# Mutating a nanobody against an Arm DNA-binding domain

The surface this nanobody covers combines a helix, bearing acidic and hydrophobic side chains, with neighbouring loops that offer aromatic rings and exposed backbone. It belongs to an Arm DNA-binding domain-containing protein from *Prevotella disiens*.

Target sequence: MISTNISIEDEFSFNVYFNLNKKYKNNKYEIVLKSKIKGEKVSIPIGAKIEKDFWIKRDATHPYEKAKVDSSSGAVKQKECKAINKKIEKLLSYCHDYADAVNIAPTENEIIEYNASTFKEFIQKKLTQV

Starting nanobody: QVQLVESGGGLVQAGGSLRLSCAASGFALGLGIAYWYRQAPGKEREWVAAISRKGDLIRYADSVKGRFTISRDNAKNTVYLQMNSLKPEDTAVYYCNVLRRNLFGPNKNYWGQGTQVTVSA

Structure prediction before any mutation:
């Protein structure tokens, strides 16, 4: 369902980011996808953990959060950080897919309502398919 | 500078066909959902068709289903509207619209200046 008289940017805006939540053993934190949909907060654990020292926050050269792939760290840590970054990029692609599905449902019977619940379900389903 | 330019409009007899193009410059079309809208004199602008960034989701207004086909060629940075079995009520200025999503902030919404389509009885 696409409204012909409503600005799409006014009705449908994301602010997706990734936070470090809940500390685990070995100084690792759970990586969580965060957003706010129609005023309702969404929090989705991505199934990965990382140390704070290997976490890059958003800034002028980093449009989103990611793991630090440091050539001075060992091969195992580098592989771990690369895998996390691939997962983050995939999740960002899923967010785009959700937005497309909400705006361009193929038929009336396949309409996805734009809200926090359907966003969370969509992303969680994609995570279990990995 | 970001720009969308429609072309391919003109005068055609009822039952005829036209192919509209929307060429983008200053940004990559593959980053946005593309739409076609139309506006007849004295009427509000109405949505005609939509195509997702990847081209895997497509929708049409009921009034054009089966007659119009939206497509995109991201390598050529262009969106198309193939219009078949045209009717006088399809007469309008046709506008290309592209919504570039930004997951980290506000979206960007771009409009072309339009191309006239006139269908004579």
């Amino acid at each position: 369902m696409i409204s012909t008289n409503i600005s799409i940017e006014d009705e449908f805006s994301f602010n997706v980011y990734f936070n470090l939540n809940k500390k685990y053993k070995n100084n690792k934190y759970e990586i969580v996808l965060k957003s706010k949909i129609k005023g309702e907060k969404v929090s989705i654990p991505i199934g990965a953990k990382i140390e704070k020292d290997f976490w890059i926050k958003r800034d002028a050269t980093h449009p989103y959060e990611k793991a630090k792939v440091d050539s001075s760290s060992g091969a195992v840590k580098q592989k771990e950080c690369k895998a996390i970054n691939k997962k983050i990029e995939k999740l960002l692609s899923y967010c785009h897919d959700y937005a497309d599905a909400v705006n361009i449902a193929p038929t009336e019977n396949e309409i996805i309502e734009y809200n926090a619940s359907t966003f969370k379900e969509f992303i969680q389903k994609k995570l279990t398919q990995v | 500078q970001v720009q969308l330019v429609e072309s391919g409009g003109g005068l055609v007899q009822a039952g005829g066909s036209l192919r509209l193009s929307c060429a983008a410059s200053g940004f990559a079309l593959g980053l946005g959902i593309a739409y076609w809208y139309r506006q007849a004199p004295g009427k509000e602008r109405e949505w005609v068709a939509a195509i997702s960034r990847k081209g895997d989701l497509i929708r049409y207004a009921d009034s054009v289903k089966g007659r119009f086909t939206i497509s995109r060629d991201n390598a050529k940075n262009t969106v198309y509207l193939q219009m078949n079995s045209l009717k006088p009520e399809d007469t309008a200025v046709y506008y290309c619209n592209v919504l570039r999503r930004n997951l980290f902030g506000p979206n960007k919404n771009y409009w072309g200046q339009g191309t006239q389509v006139t269908v004579s009885a």

Every complex here is modelled, so structures and binding outcomes alike are predictions rather than measurements. Numbering runs sequentially along each chain, with no antibody scheme. Mutations are always in the binder, and each design is compared with the running best, initially the starting nanobody.

## Serine in place of Leu103

The serine design ranks worse. In CDR3, Leu103 nestles among the target's Phe14, Val16, Leu92, Cys95 and His96, and its backbone hydrogen-bonds to that of Val16. Serine only grazes target Met1 and Ser3 in a shifted pose, probably being too small and polar for the hydrophobic pocket.

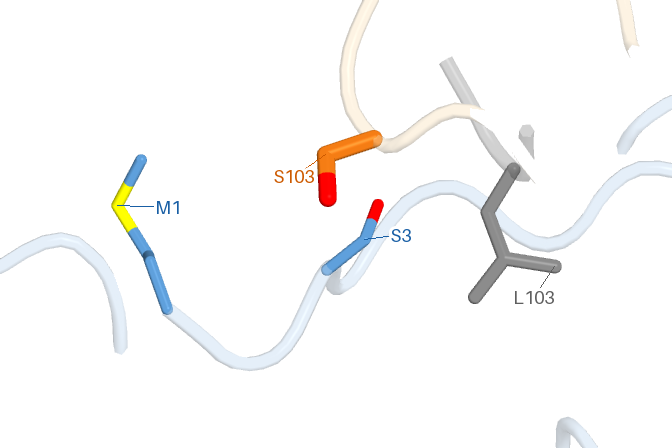
Serine (orange) in place of Leu103 (gray, old binder overlaid on the new pose), with target Met1 and Ser3 (blue). Each close-up shows one of several predicted models, with close polar atoms joined by dashes; the discussion ignores those that don't recur across predictions.

## Glutamine in place of Tyr35, methionine in place of Arg59

Together these mutations are predicted to be damaging. Glutamine in CDR1 keeps tyrosine's contact with target Ile8. Methionine in CDR2 lies against target Ala105 and Pro106, but cannot reproduce arginine's hydrogen bond to the Ala105 backbone. Either mutation could be responsible.

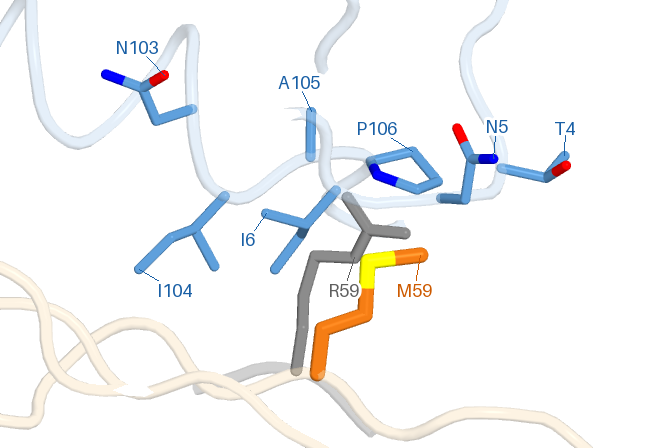
Methionine in place of Arg59, with target Ile104, Ala105 and Pro106.

## Phenylalanine in place of Arg53, isoleucine in place of Leu99

This design ranks far worse, and no reliable pose emerges. Arg53 in CDR2 normally forms salt bridges with target Asp97 and Asp100, while Leu99 in CDR3 touches target Ile8. Losing the charge pairing seems the likelier cause, though neither mutation is tested alone.

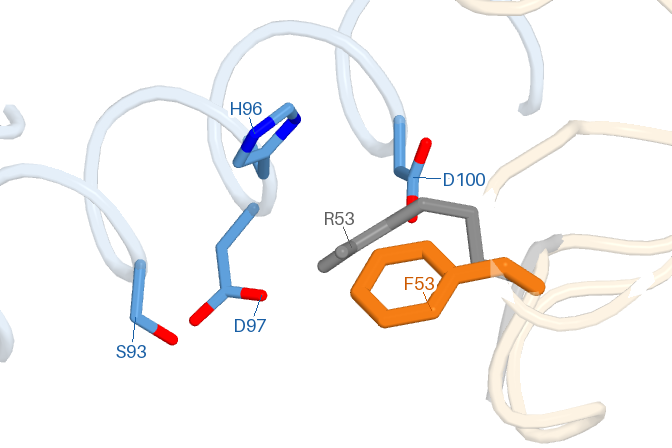
Phenylalanine in place of Arg53, overlaid on the earlier pose, with target His96, Asp97 and Asp100.

## Glutamate in place of Asn97, serine in place of Asn107

This CDR3 pair ranks far better and becomes the running best. Binder position 97 has no stable target contact before or after. Asn107 hydrogen-bonds to the backbone of target Phe12, whereas serine lies against target Ile8, pairing backbone to backbone. The nanobody shifts, and its Tyr35 gains a hydrogen bond to the backbone of target Asn103. The benefit may come from this repositioning and cannot be assigned to either mutation.

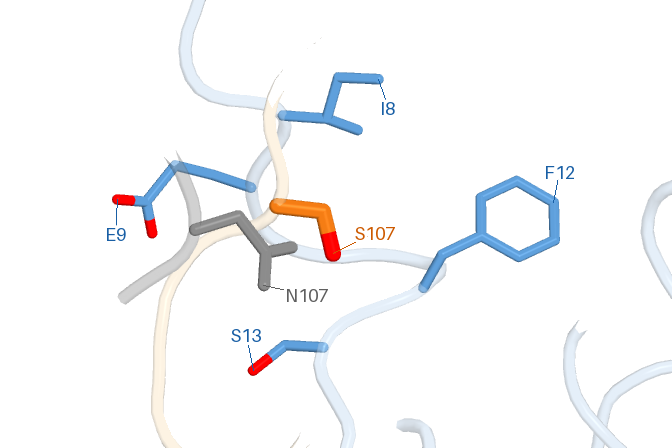
Serine in place of Asn107, with target Ile8 and Phe12.

## Asparagine in place of Lys54, glutamine in place of Arg59

Removing these CDR2 charges is predicted to be damaging. Asparagine loses lysine's salt bridge to target Asp97, while glutamine, like arginine, touches target Ile104. The binder's Ser107 also loses its backbone bond to target Ile8. Reduced attraction to the acidic helix plausibly contributes.

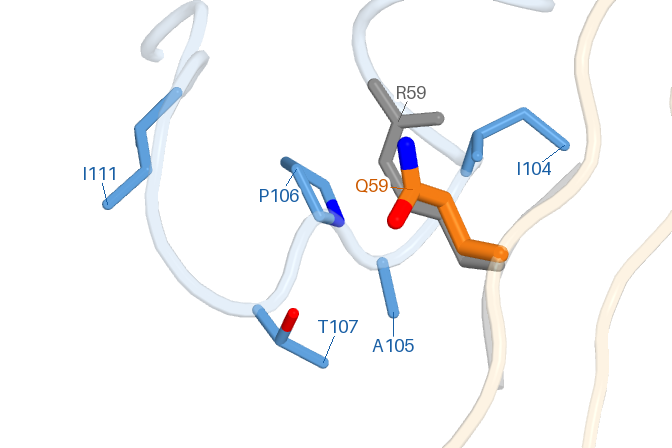
Glutamine in place of Arg59, with target Ile104, Ala105 and Pro106.

## Aspartate in place of Ile51, glutamine in place of Leu103

The combination ranks far worse and cannot be placed confidently on the target. Glutamine puts a polar amide where leucine fills the hydrophobic pocket, echoing the earlier serine. Ile51 only brushes target Ile104, so aspartate there might instead disturb the nanobody's own fold.

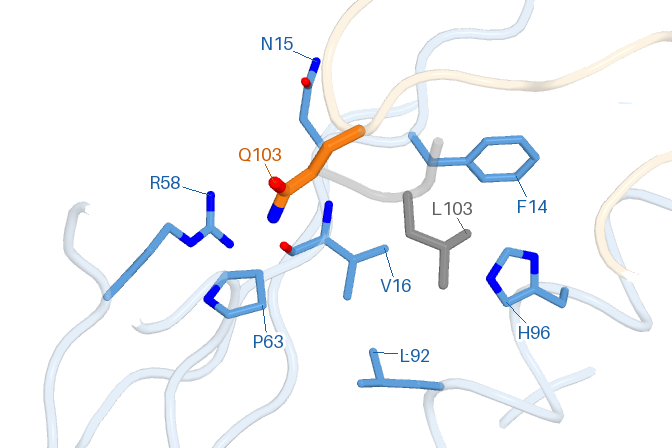
Glutamine in place of Leu103, overlaid on the earlier pose, with target Phe14, Val16 and Leu92.

## Isoleucine in place of Arg101

Isoleucine is predicted to be advantageous and joins the running best. It gives up arginine's hydrogen bonds to target Asn103 and the Phe12 backbone, keeps contact with target Phe12 and Ala99, and adds His96. As the pose adjusts, binder Gly105 pairs backbones with target Phe14, and binder Ser107 switches its backbone bond from target Ile8 to Phe12. A compact hydrophobic side chain seems to suit this largely nonpolar patch, letting CDR3 settle along the target loop.

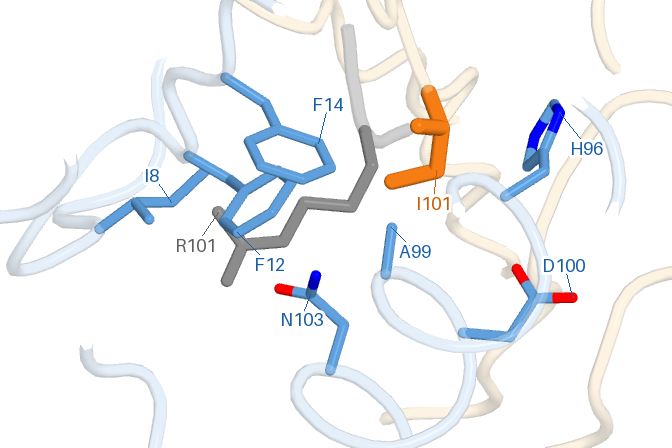
Isoleucine in place of Arg101, with target Phe12, His96 and Ala99.

## Isoleucine in place of Leu57, glycine in place of Leu99

This design ranks worse. Leu57 touches target Ala101 and Ile104, but isoleucine reaches only the latter. Glycine loses leucine's contact with target Asn103 and may loosen CDR3. The pose moves, and binder Gly105 loses its backbone bond.

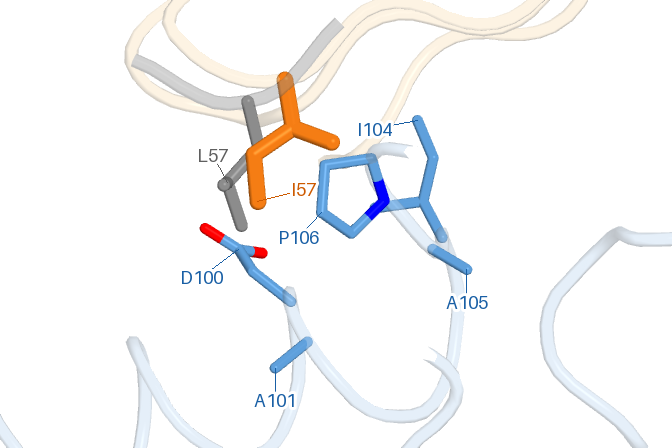
Isoleucine in place of Leu57, with target Ala101 and Ile104.

## Methionine in place of Asn102, tryptophan in place of Phe104

These mutations are predicted to be damaging. Binder position 102 hardly meets target Phe14 with either side chain. Phe104 rests against target Tyr64 and Leu92, whereas tryptophan merely skims nearby loop residues. Its larger ring may fit poorly, although methionine could share the blame.

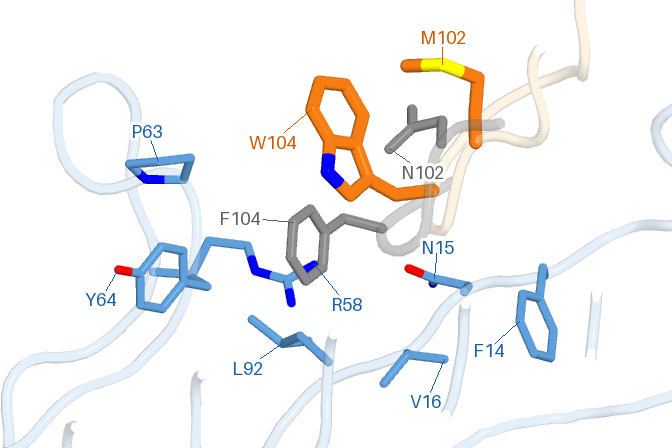
Methionine in place of Asn102 and tryptophan in place of Phe104, with target Phe14, Tyr64 and Leu92.

## Methionine in place of Ile33

Methionine is predicted to be tolerated, ranking about the same, and is not carried forward. It extends this CDR1 position's reach from target Asp100 to Asn103 and Ile104 as well. Added contact alone does not ensure a better design.

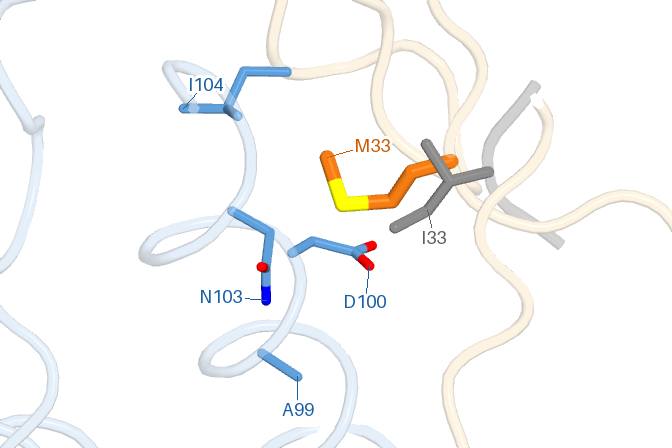
Methionine in place of Ile33, with target Asp100, Asn103 and Ile104.

## Proline in place of Gly105, alanine in place of Ser107

With this pair the design ranks far worse. The backbone bonds to target Phe14 and Phe12 disappear as the pose shifts, leaving proline against target Asn15 and alanine scarcely in contact. Proline lacks an amide hydrogen and restricts backbone shape, which could break the pairing, but its effect is not separated from alanine's.

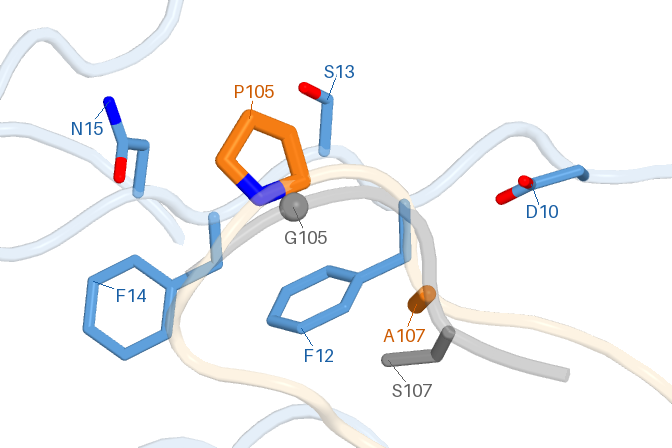
Proline in place of Gly105 and alanine in place of Ser107, with target Phe12, Phe14 and Asn15.

## Isoleucine in place of Phe104

Isoleucine here ranks worse. It retains contact with target Tyr64 but trades target Leu92 for Pro63, and binder Gly105 loses its backbone bond. The shorter, branched side chain apparently cannot bridge loop and helix as the ring does.

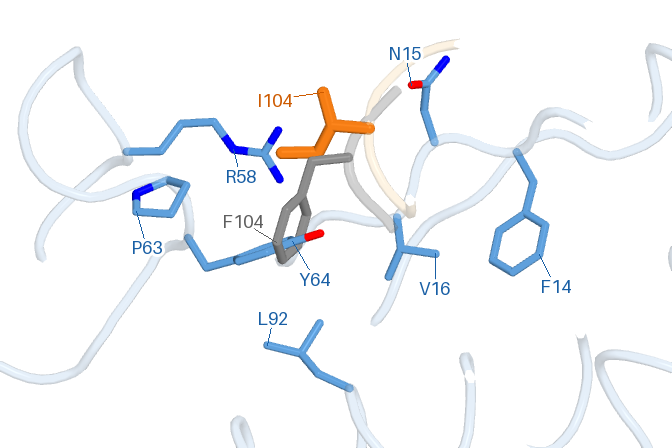
Isoleucine in place of Phe104, with target Pro63, Tyr64 and Leu92.

## Leucine in place of Phe104

Leucine is also predicted to be damaging. It likewise touches target Pro63 and Tyr64 and misses Leu92, yet the bond from binder Gly105 survives. This suggests that phenylalanine's shape and reach matter in themselves.

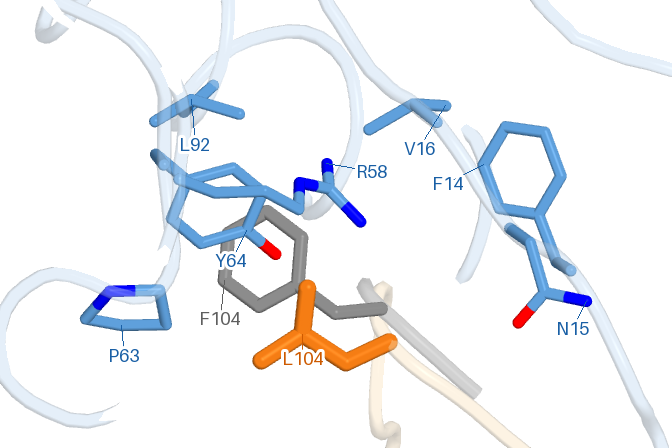
Leucine in place of Phe104, with target Pro63, Tyr64 and Leu92.

## Asparagine in place of Arg53, serine in place of Arg59

This design ranks far worse, with no dependable pose. In the running best, Arg53 pairs with target Asp97 and Asp100, and Arg59 with target Glu110. Short neutral side chains cannot form these salt bridges, which probably explains the drop.

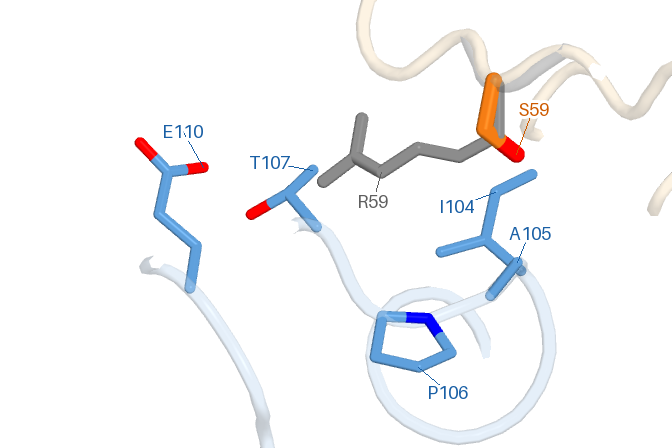
Serine in place of Arg59, overlaid on the earlier pose, with target Ile104, Ala105 and Glu110.

## Tyrosine in place of Leu57

The tyrosine design ranks worse. The ring keeps leucine's contact with target Ile104 and adds Asp100 and Pro106, but loses Ala101. Binder Asp56 also ends up near target Asp100, so repulsion between like charges may offset the new packing.

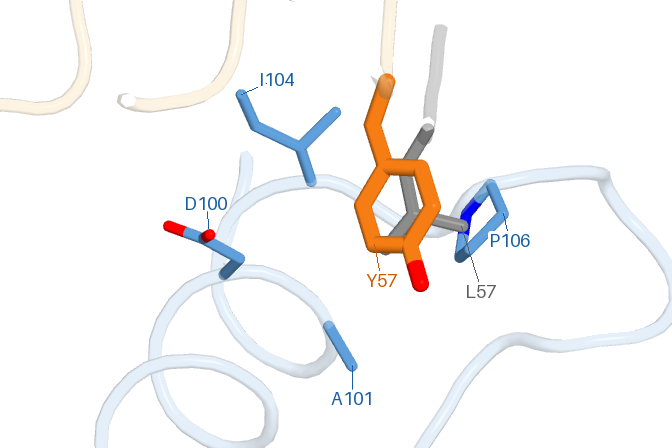
Tyrosine in place of Leu57, with target Asp100, Ala101, Ile104 and Pro106.

## The final design and what the target wants

The overall best carries glutamate in place of Asn97, isoleucine in place of Arg101 and serine in place of Asn107. It ranks far better than the start, and its interface is predicted with confidence.

Final sequence: QVQLVESGGGLVQAGGSLRLSCAASGFALGLGIAYWYRQAPGKEREWVAAISRKGDLIRYADSVKGRFTISRDNAKNTVYLQMNSLKPEDTAVYYCEVLRINLFGPSKNYWGQGTQVTVSA

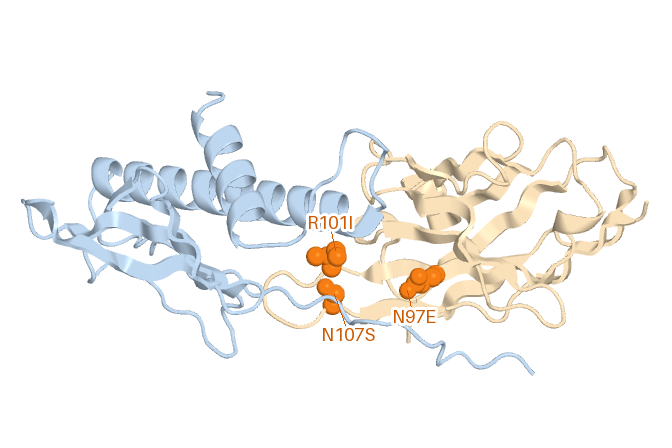
The final complex, with the target pale blue, the binder pale orange and the mutated side chains as orange spheres.

The predictions favor a CDR3 with closely fitted hydrophobic side chains: Ile101 against target Phe12, His96 and Ala99, Leu103 in the pocket between loop and helix, and Phe104 spanning target Tyr64 and Leu92. Beside them, the binder's small Gly105 and Ser107 pair backbones with the target loop. In CDR2, they favor positive charges at Arg53, Lys54 and Arg59, facing the target's acidic residues, with Leu57 against the helix. The evidence for those charges, and for Gly105 and Ser107, comes from paired mutations.

By the same predictions, the things to avoid in the binder are polar residues at 103, aliphatic or bulkier replacements at 104, tyrosine at 57, loss of CDR2's positive charge, and mutations that disrupt CDR3's backbone pairing.